The target is an HPt domain-containing protein from Paracoccaceae.

Target sequence: MGNPREAPVIDRERLQELRHEIGEEDFAEVVTMFLDEMRASLQDLRNTPAMAGQDALHGLRGSALNLGFTDFADACTKAEHRAAAGQPVDVVYLDWLFSESVSSVRTDLPATVA

Starting nanobody, numbered sequentially along the chain: QVQLVESGGGLVQAGGSLRLSCAASGSISSIFLMGWYRQAPGKERELVAAILSRSGFTYYADSVKGRFTISRDNAKNTVYLQMNSLKPEDTAVYYCAARLRGRRPLYWGQGTQVTVSS

In silico complex, binder last:
Amino acid sequence: MGNPREAPVIDRERLQELRHEIGEEDFAEVVTMFLDEMRASLQDLRNTPAMAGQDALHGLRGSALNLGFTDFADACTKAEHRAAAGQPVDVVYLDWLFSESVSSVRTDLPATVA
Amino acid sequence: QVQLVESGGGLVQAGGSLRLSCAASGSISSIFLMGWYRQAPGKERELVAAILSRSGFTYYADSVKGRFTISRDNAKNTVYLQMNSLKPEDTAVYYCAARLRGRRPLYWGQGTQVTVSS
Repeated sequence: MGNPREAPVIDRERLQELRHEIGEEDFAEVVTMFLDEMRASLQDLRNTPAMAGQDALHGLRGSALNLGFTDFADACTKAEHRAAAGQPVDVVYLDWLFSESVSSVRTDLPATVA
Repeated sequence: QVQLVESGGGLVQAGGSLRLSCAASGSISSIFLMGWYRQAPGKERELVAAILSRSGFTYYADSVKGRFTISRDNAKNTVYLQMNSLKPEDTAVYYCAARLRGRRPLYWGQGTQVTVSS
């Protein structure tokens, strides 16, 4: 389940909108801030019981949407619904999808973004 | 060094409004971003809204879009959070935060309590 047959959907227009609105000199710091928040939230999920984590998932979704990580945000929404229904959250899949989303936009990001 | 002083918190009924203020002082010329975080009991601190010093670009968490507005008065080095259509789930301690350029740690105010009764 969760077979990644295709690259994750990214809203590249959102990413360009962010770049234009913020300006090149601040864009790298803003993107880094969102990525760092997402990494911290994923770590929190790894450290919580499998049927908990709605707060972390909510935060992940918000940060993902700001960067245009559409498929990742959708996966976070689905995971929130599972957690609310008492079902386990597949953190391994979320970790993978996050990594694939970052890889998918790597060339669109400033080189200083980790 | 930067000091941040919040004001404007309080008790309000659902559907009501509050306006938070945060005055910045000290080495303010290097501030990259100012914003508001909130922390509800038993939850982690979350970013609510932010405004960039150079561009004026604003960011809002999804849960507050359309209801909250962040703004800035450059002459007073103060940011405001206008909170409309308040809900009980907005109940939290609200913290002003500032980030200086160079990925330095956030500077924090002491926080102001917002309580929304149903």

All structures and binding outcomes here are computational predictions, and none has been measured.

The first variant makes the binder replacements F57→Y in CDR2 and L106→F in CDR3. F57 rests against the target's L18, E21 and I22, while L106 has no lasting contact. Probably, the pair leaves the binder binding more tightly, and this variant becomes the parent sequence. Y57 keeps the old packing and adds a hydrogen bond to the target's R14, while F106 and the binder's R99 settle against target M33. Binder F32 and R54 lose touch with target D26. Either replacement could account for the gain.

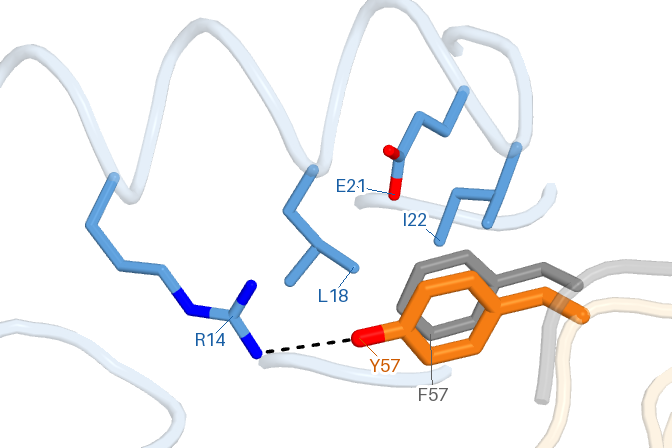
F57→Y beside R14, L18, E21 and I22, with the old side chain gray, the new one orange and target residues blue. These views use one predicted model apiece and draw its polar contacts as dashes; the text follows the consensus of the predictions, so the two can differ.

F106→Y adds a hydroxyl to the ring lying on the target's M33. Computed against the parent sequence, the outcome is negative for binding, so F106 stays. Y106 only grazes target M33 and E37, and binder R103 loses its packing on target T32. The methionine seems to suit a wholly nonpolar ring better.

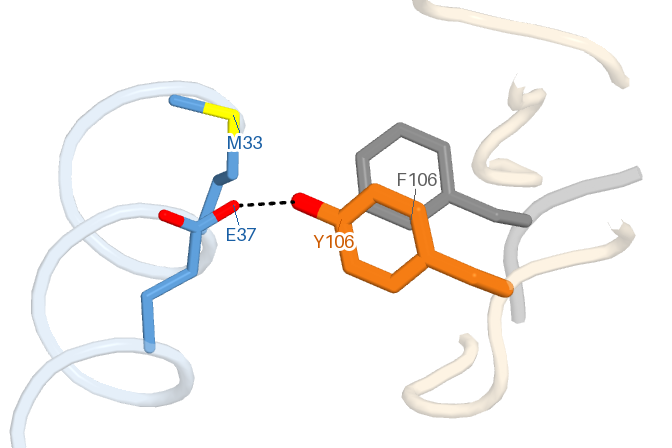
F106→Y with target M33 and E37.

S55→R enlarges a CDR2 residue that only brushes the target's E21 and I22. It is a predicted loss for binding and is dropped. R55 hydrogen-bonds to the backbone of target I22 and packs on I22 and G23, but binder R54 loses its salt bridge to target E25, and F106 leaves target M33. The new contacts apparently cost more elsewhere than they bring.

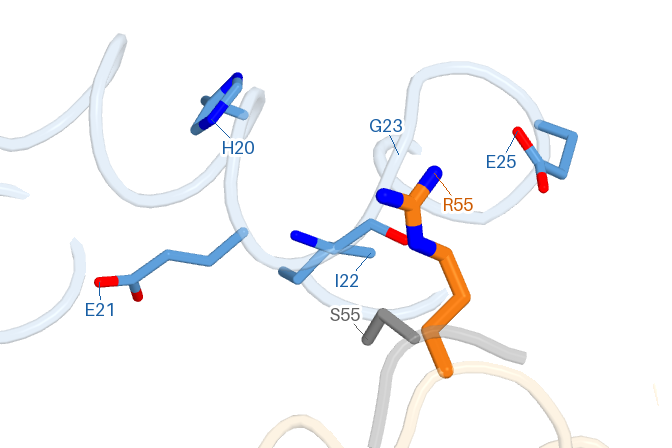
S55→R with target H20, E21, I22, G23 and E25.

Y57→G removes the side chain that hydrogen-bonds to the target's R14 and covers L18, E21 and I22. On the matter of this replacement, predicted binding suffers badly, and Y57 stays. The model can no longer place the binder with confidence, which suggests that the ring helps anchor the whole complex.

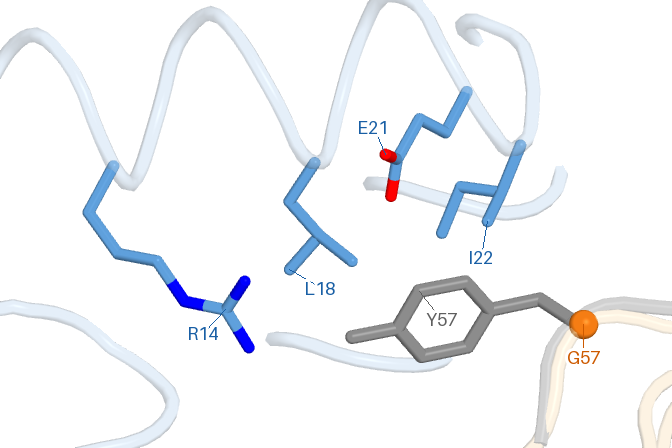
Y57→G, laid onto the parent sequence's pose, with target R14, L18, E21 and I22.

L100→S changes a CDR3 residue in only faint contact with the target's E29. Probably, it leaves the binder binding about as tightly, and the parent sequence keeps L100. Serine makes the same glancing contact, so this side chain appears to contribute little.

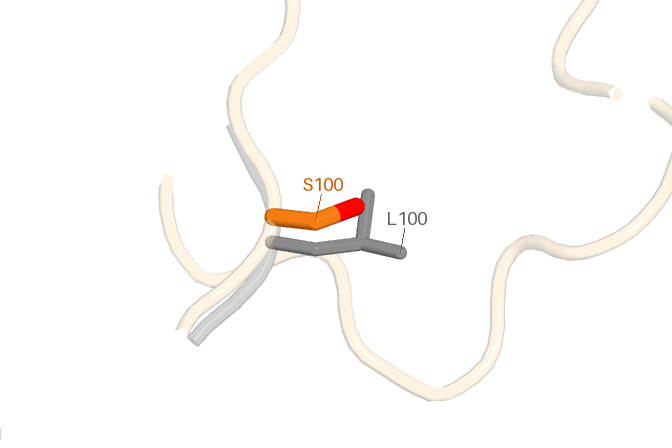
L100→S, with no target residue near enough to be drawn.

Y57→L puts a branched aliphatic side chain where tyrosine meets the target's R14, L18, E21 and I22. The computed outcome against the parent sequence is strongly negative for binding, and the variant is set aside. No reliable binding arrangement emerges. Hydrophobicity alone seems insufficient here, perhaps because leucine lacks the reach and flat face of a ring.

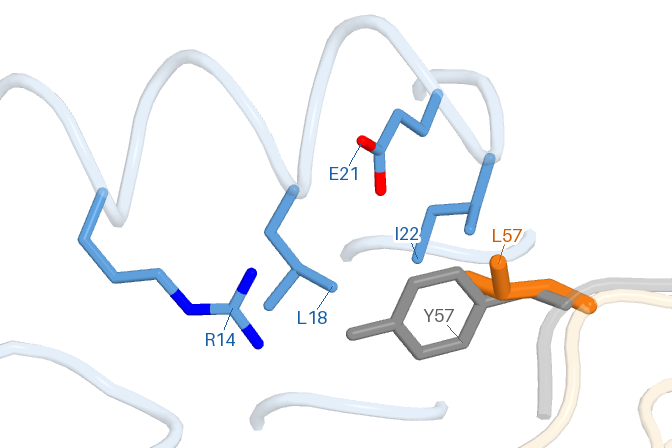
Y57→L with target R14, L18, E21 and I22.

Y57→P trades the same contacts with target R14, L18, E21 and I22 for a residue that restricts the backbone. It is a large predicted loss for binding, so tyrosine remains. Again the binder's placement is uncertain. Proline may distort CDR2, although the missing aromatic ring could be explanation enough.

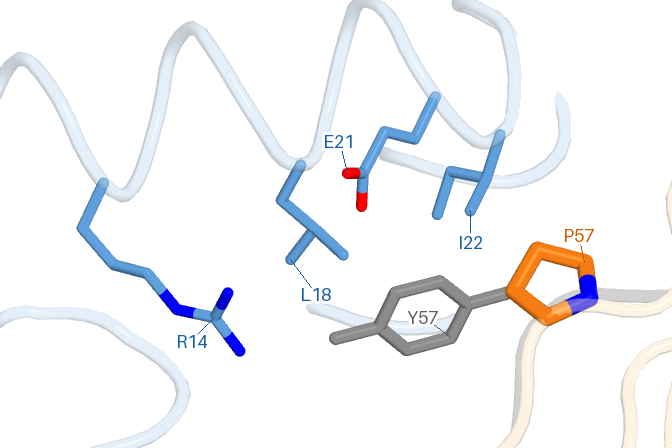
Y57→P, superimposed on the parent sequence's pose, with target R14, L18, E21 and I22.

Y59→F takes the hydroxyl off a CDR2 residue that hydrogen-bonds to the target's N66 and packs against it. Here, predicted binding improves greatly, and the variant becomes the parent sequence. F59 gives up the hydrogen bond but lies against target L18, V30 and F34 as well as N66. A buried hydroxyl must pay for the water it sheds, and without one the ring can plausibly settle further into this nonpolar patch.

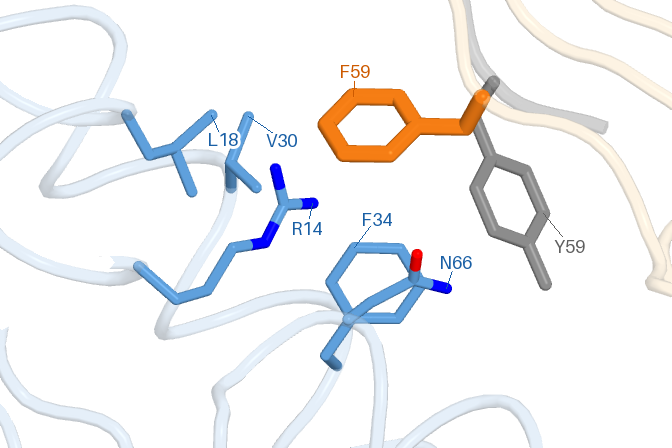
Y59→F with target R14, L18, V30, F34 and N66.

R54→K and Y57→W come together in CDR2. R54 forms a salt bridge with the target's E25, and Y57 contacts R14, L18, E21 and I22. Probably, the pair leaves the binder binding less tightly, and neither is kept. K54 preserves the salt bridge. W57 hydrogen-bonds to target E21 instead of R14 and spreads onto V30 and F34, while binder F59 loses target L18 and V30, and binder L47 loses F34. The larger ring may crowd its neighbors, though the lysine could share the blame.

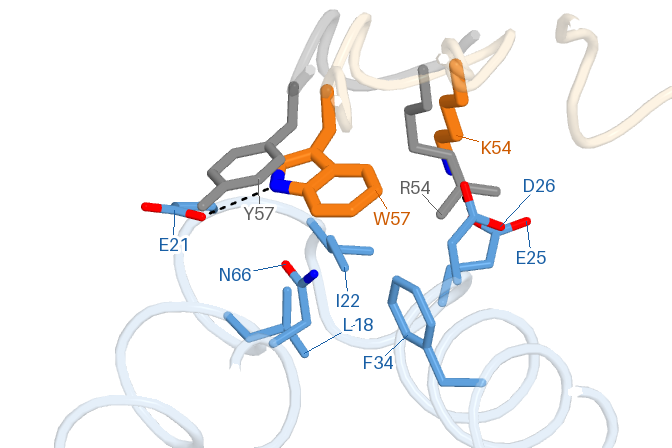
Y57→W and R54→K with target L18, E21, I22, E25, D26, F34 and N66.

L52→R introduces a charge at a CDR2 position packed against the target's I22 and V30. Computed against the parent sequence, the outcome is strongly negative for binding, and L52 stays. The prediction finds no dependable fit. Although acidic target residues lie nearby, the immediate partners are nonpolar and probably cannot accommodate a long, charged side chain.

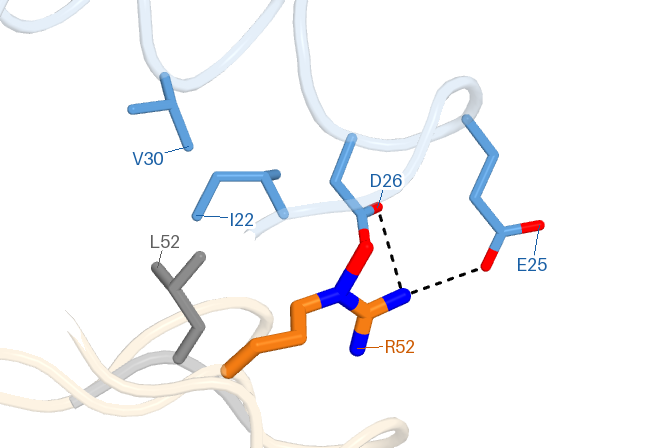
L52→R with target I22, E25, D26 and V30.

The next variant combines F32→L in CDR1 with R103→S in CDR3. F32 packs on the target's E29. R103 makes a backbone hydrogen bond to E29, packs on target T32 and pairs with D36, but also sits near the positive R39. The pair is a predicted gain for binding and joins the parent sequence. L32 touches target D26 and E29, while S103 has no persistent contact. Binder R104 takes over packing on target T32, R54 regains target D26, and framework E44 meets target A56, though binder L47 leaves target F34. A better CDR1 fit or less repulsion at position 103 could explain the gain.

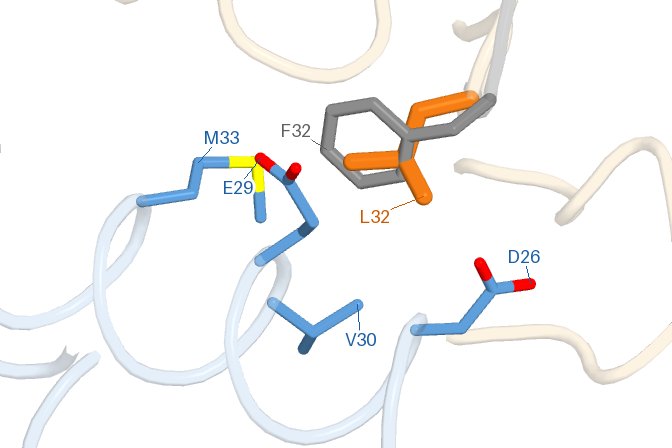
F32→L with target D26, E29, V30 and M33.

R101→I replaces a CDR3 arginine that forms a salt bridge with the target's D26. On this replacement, predicted binding is essentially unaffected, and R101 is retained. I101 loses the bridge and merely skims target E29. The bridge seems dispensable, perhaps because binder R54 also pairs with D26.

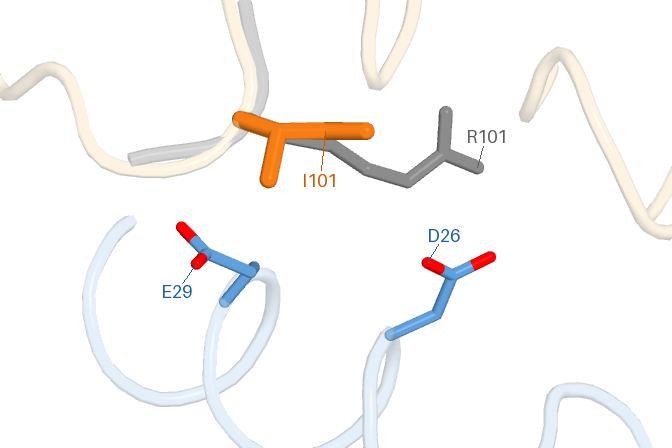
R101→I with target D26 and E29.

L32→N and R101→K alter residues that respectively pack on the target's D26 and E29 and pair with D26. Probably, they leave the binder binding far less tightly, and both are discarded. N32 hardly reaches its former partners, K101 moves its salt bridge to target E25, and binder S55 loses target I22. Since position 101 tolerates isoleucine, lost packing at 32 is the likelier cause, but no variant tests the asparagine alone.

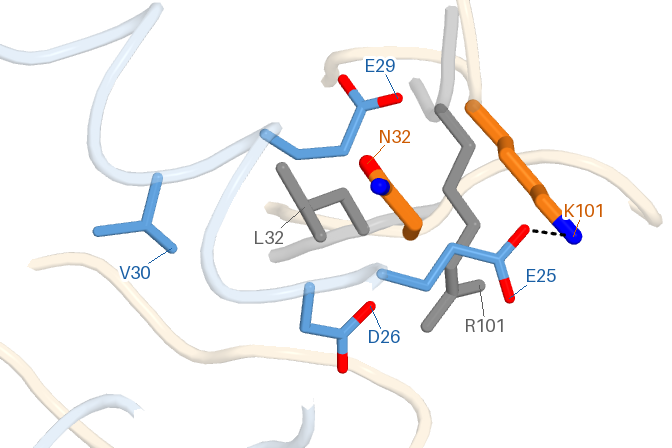
R101→K and L32→N with target E25, D26, E29 and V30.

R54→Y and F106→I change the arginine bridging the target's E25 and D26 and the ring on target M33. The computed outcome against the parent sequence is strongly negative for binding, so neither is adopted. Y54 only brushes D26 and I106 makes no steady contact, although binder R104 gains packing on target D36. Charge pairing and aromatic packing disappear together, and either loss may matter.

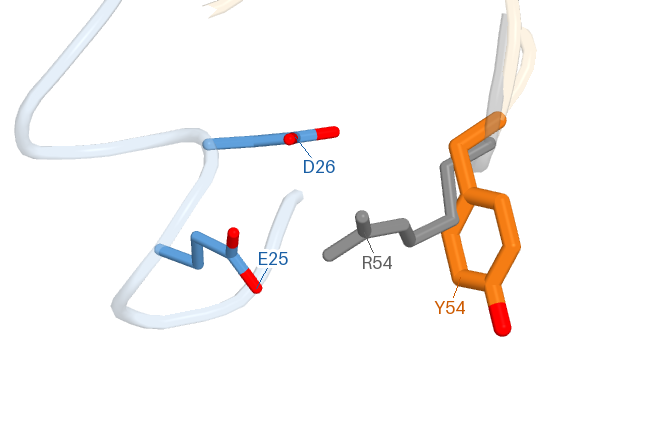
R54→Y with target E25 and D26.

Y57→L now appears with R99→K in CDR3. Y57 contacts the target's R14, L18, E21 and I22, while R99 packs on target M33 and forms a salt bridge with D36. The pair is a large predicted loss for binding and is not carried forward. L57 keeps only E21 and I22, and K99 just grazes target E29. Binder E44, S55 and R104 also lose packing. Given the earlier result for leucine alone, position 57 could explain much of this.

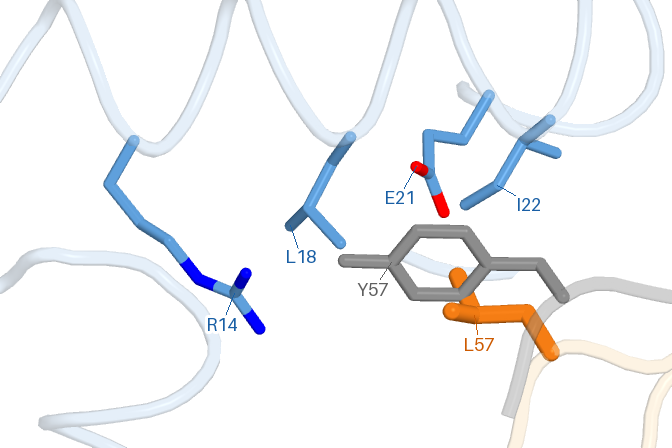
Y57→L with target R14, L18, E21 and I22.

R99→M substitutes an uncharged chain for the arginine that lies on the target's M33 and pairs with D36. On the matter of R99→M, predicted binding suffers, and arginine stays. M99 still packs on M33, but the salt bridge is gone, and binder E44 and R104 lose target A56 and T32 respectively. Unlike at position 101, the charge here appears to be useful.

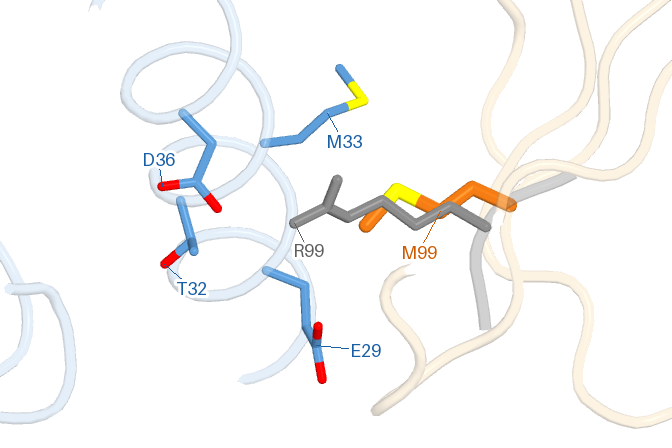
R99→M with target E29, T32, M33 and D36.

Y57→G and F59→L remove both CDR2 rings, the first contacting target R14, L18, E21 and I22, the second L18, V30, F34 and N66. Probably, the pair leaves the binder binding less tightly, and the parent sequence stands. G57 scarcely meets E21, and L59 holds only F34. Binder L52 and S55 lose packing, while L47 gains target F34, R54 packs on target E25, and S55 hydrogen-bonds to the E21 backbone. Reduced nonpolar cover likely explains the decline, but the contacts do not clearly show why it is milder than with glycine alone in an earlier parent sequence.

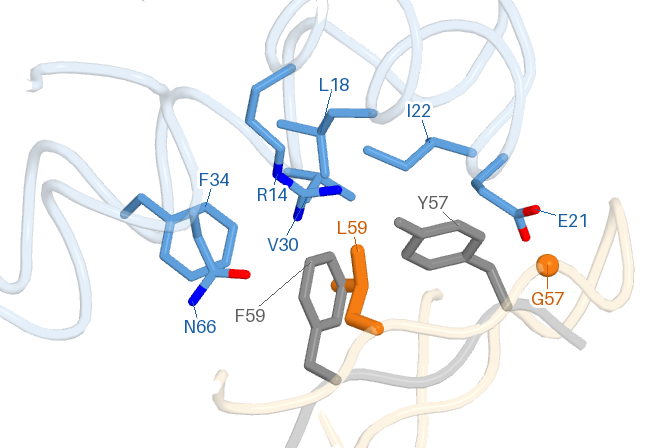
F59→L and Y57→G with target R14, L18, E21, I22, V30, F34 and N66.

Y57→A is paired with G102→L in CDR3. The tyrosine meets target R14, L18, E21 and I22, and the glycine's backbone hydrogen-bonds to target E29. Computed against the parent sequence, the outcome is strongly negative for binding, and both are dropped. A57 touches only E21, whereas L102 preserves the backbone bond. Binder E44 shifts from target A56 to D44, and R104 loses target T32. The missing ring is the likelier cause, though the leucine is not tested separately.

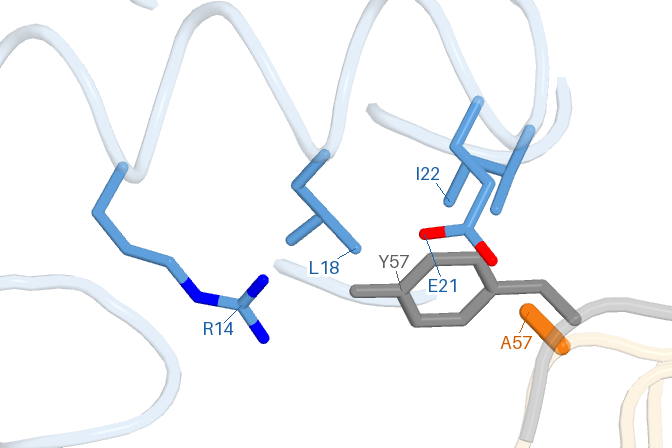
Y57→A with target R14, L18, E21 and I22.

Y57→R and F106→N put polar side chains in place of the ring beside target R14, L18, E21 and I22 and the ring on target M33. The pair is a predicted loss for binding and is not kept. R57 packs on E21 and I22 and forms a salt bridge with E21, but loses L18 and brings its charge close to R14. N106 has no stable contact. Binder R104 gains packing on target D36, while E44 loses target A56. The new bridge apparently cannot offset the repulsion and lost packing.

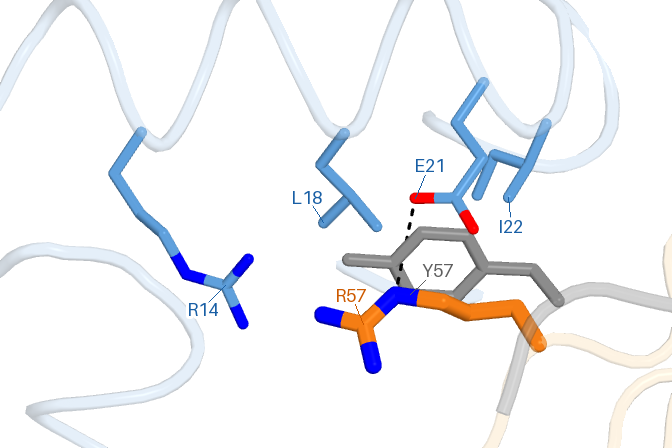
Y57→R with target R14, L18, E21 and I22.

The best design carries F32→L, F57→Y, Y59→F, R103→S and L106→F. It has a confidently modelled interface and is predicted to bind far better than the starting nanobody.

Final sequence: QVQLVESGGGLVQAGGSLRLSCAASGSISSILLMGWYRQAPGKERELVAAILSRSGYTFYADSVKGRFTISRDNAKNTVYLQMNSLKPEDTAVYYCAARLRGSRPFYWGQGTQVTVSS

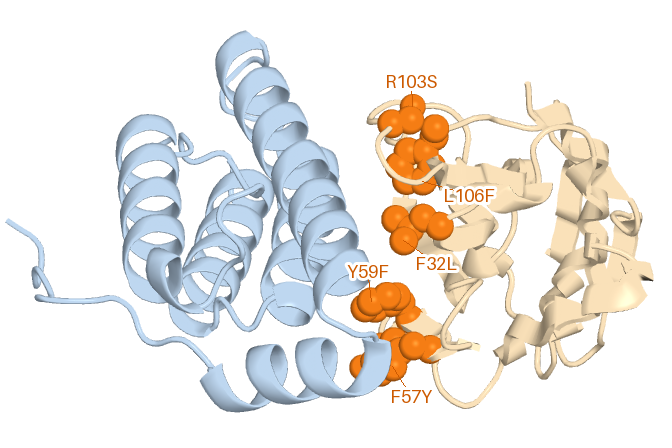
The final complex, with the target pale blue, the binder pale orange and side chains that differ from the start as orange spheres.

The predictions favor a binder whose CDR2 covers the target's nonpolar patch of L18, I22, V30 and F34. That means leucine at binder position 52, phenylalanine at 59, and an aromatic ring at 57, where tyrosine also reaches target R14. Phenylalanine at 106 suits target M33. Leucine at 32 and serine at 103 are favored as a pair.

Around this core, the predictions favor arginine at binder position 99, facing target D36, and with less direct evidence at 54, facing E25 and D26. Binder positions 100 and 101 each tolerate the one replacement tried alone there.

The models argue against small, aliphatic or charged residues at 57, arginine at 52 or 55, and a hydroxyl on the ring at 59 or 106. Tryptophan at 57 and asparagine at 32 are also doubtful, though each appears only alongside another replacement. Despite the target's many acidic residues, added positive charge is not predicted to help where it disturbs nonpolar packing.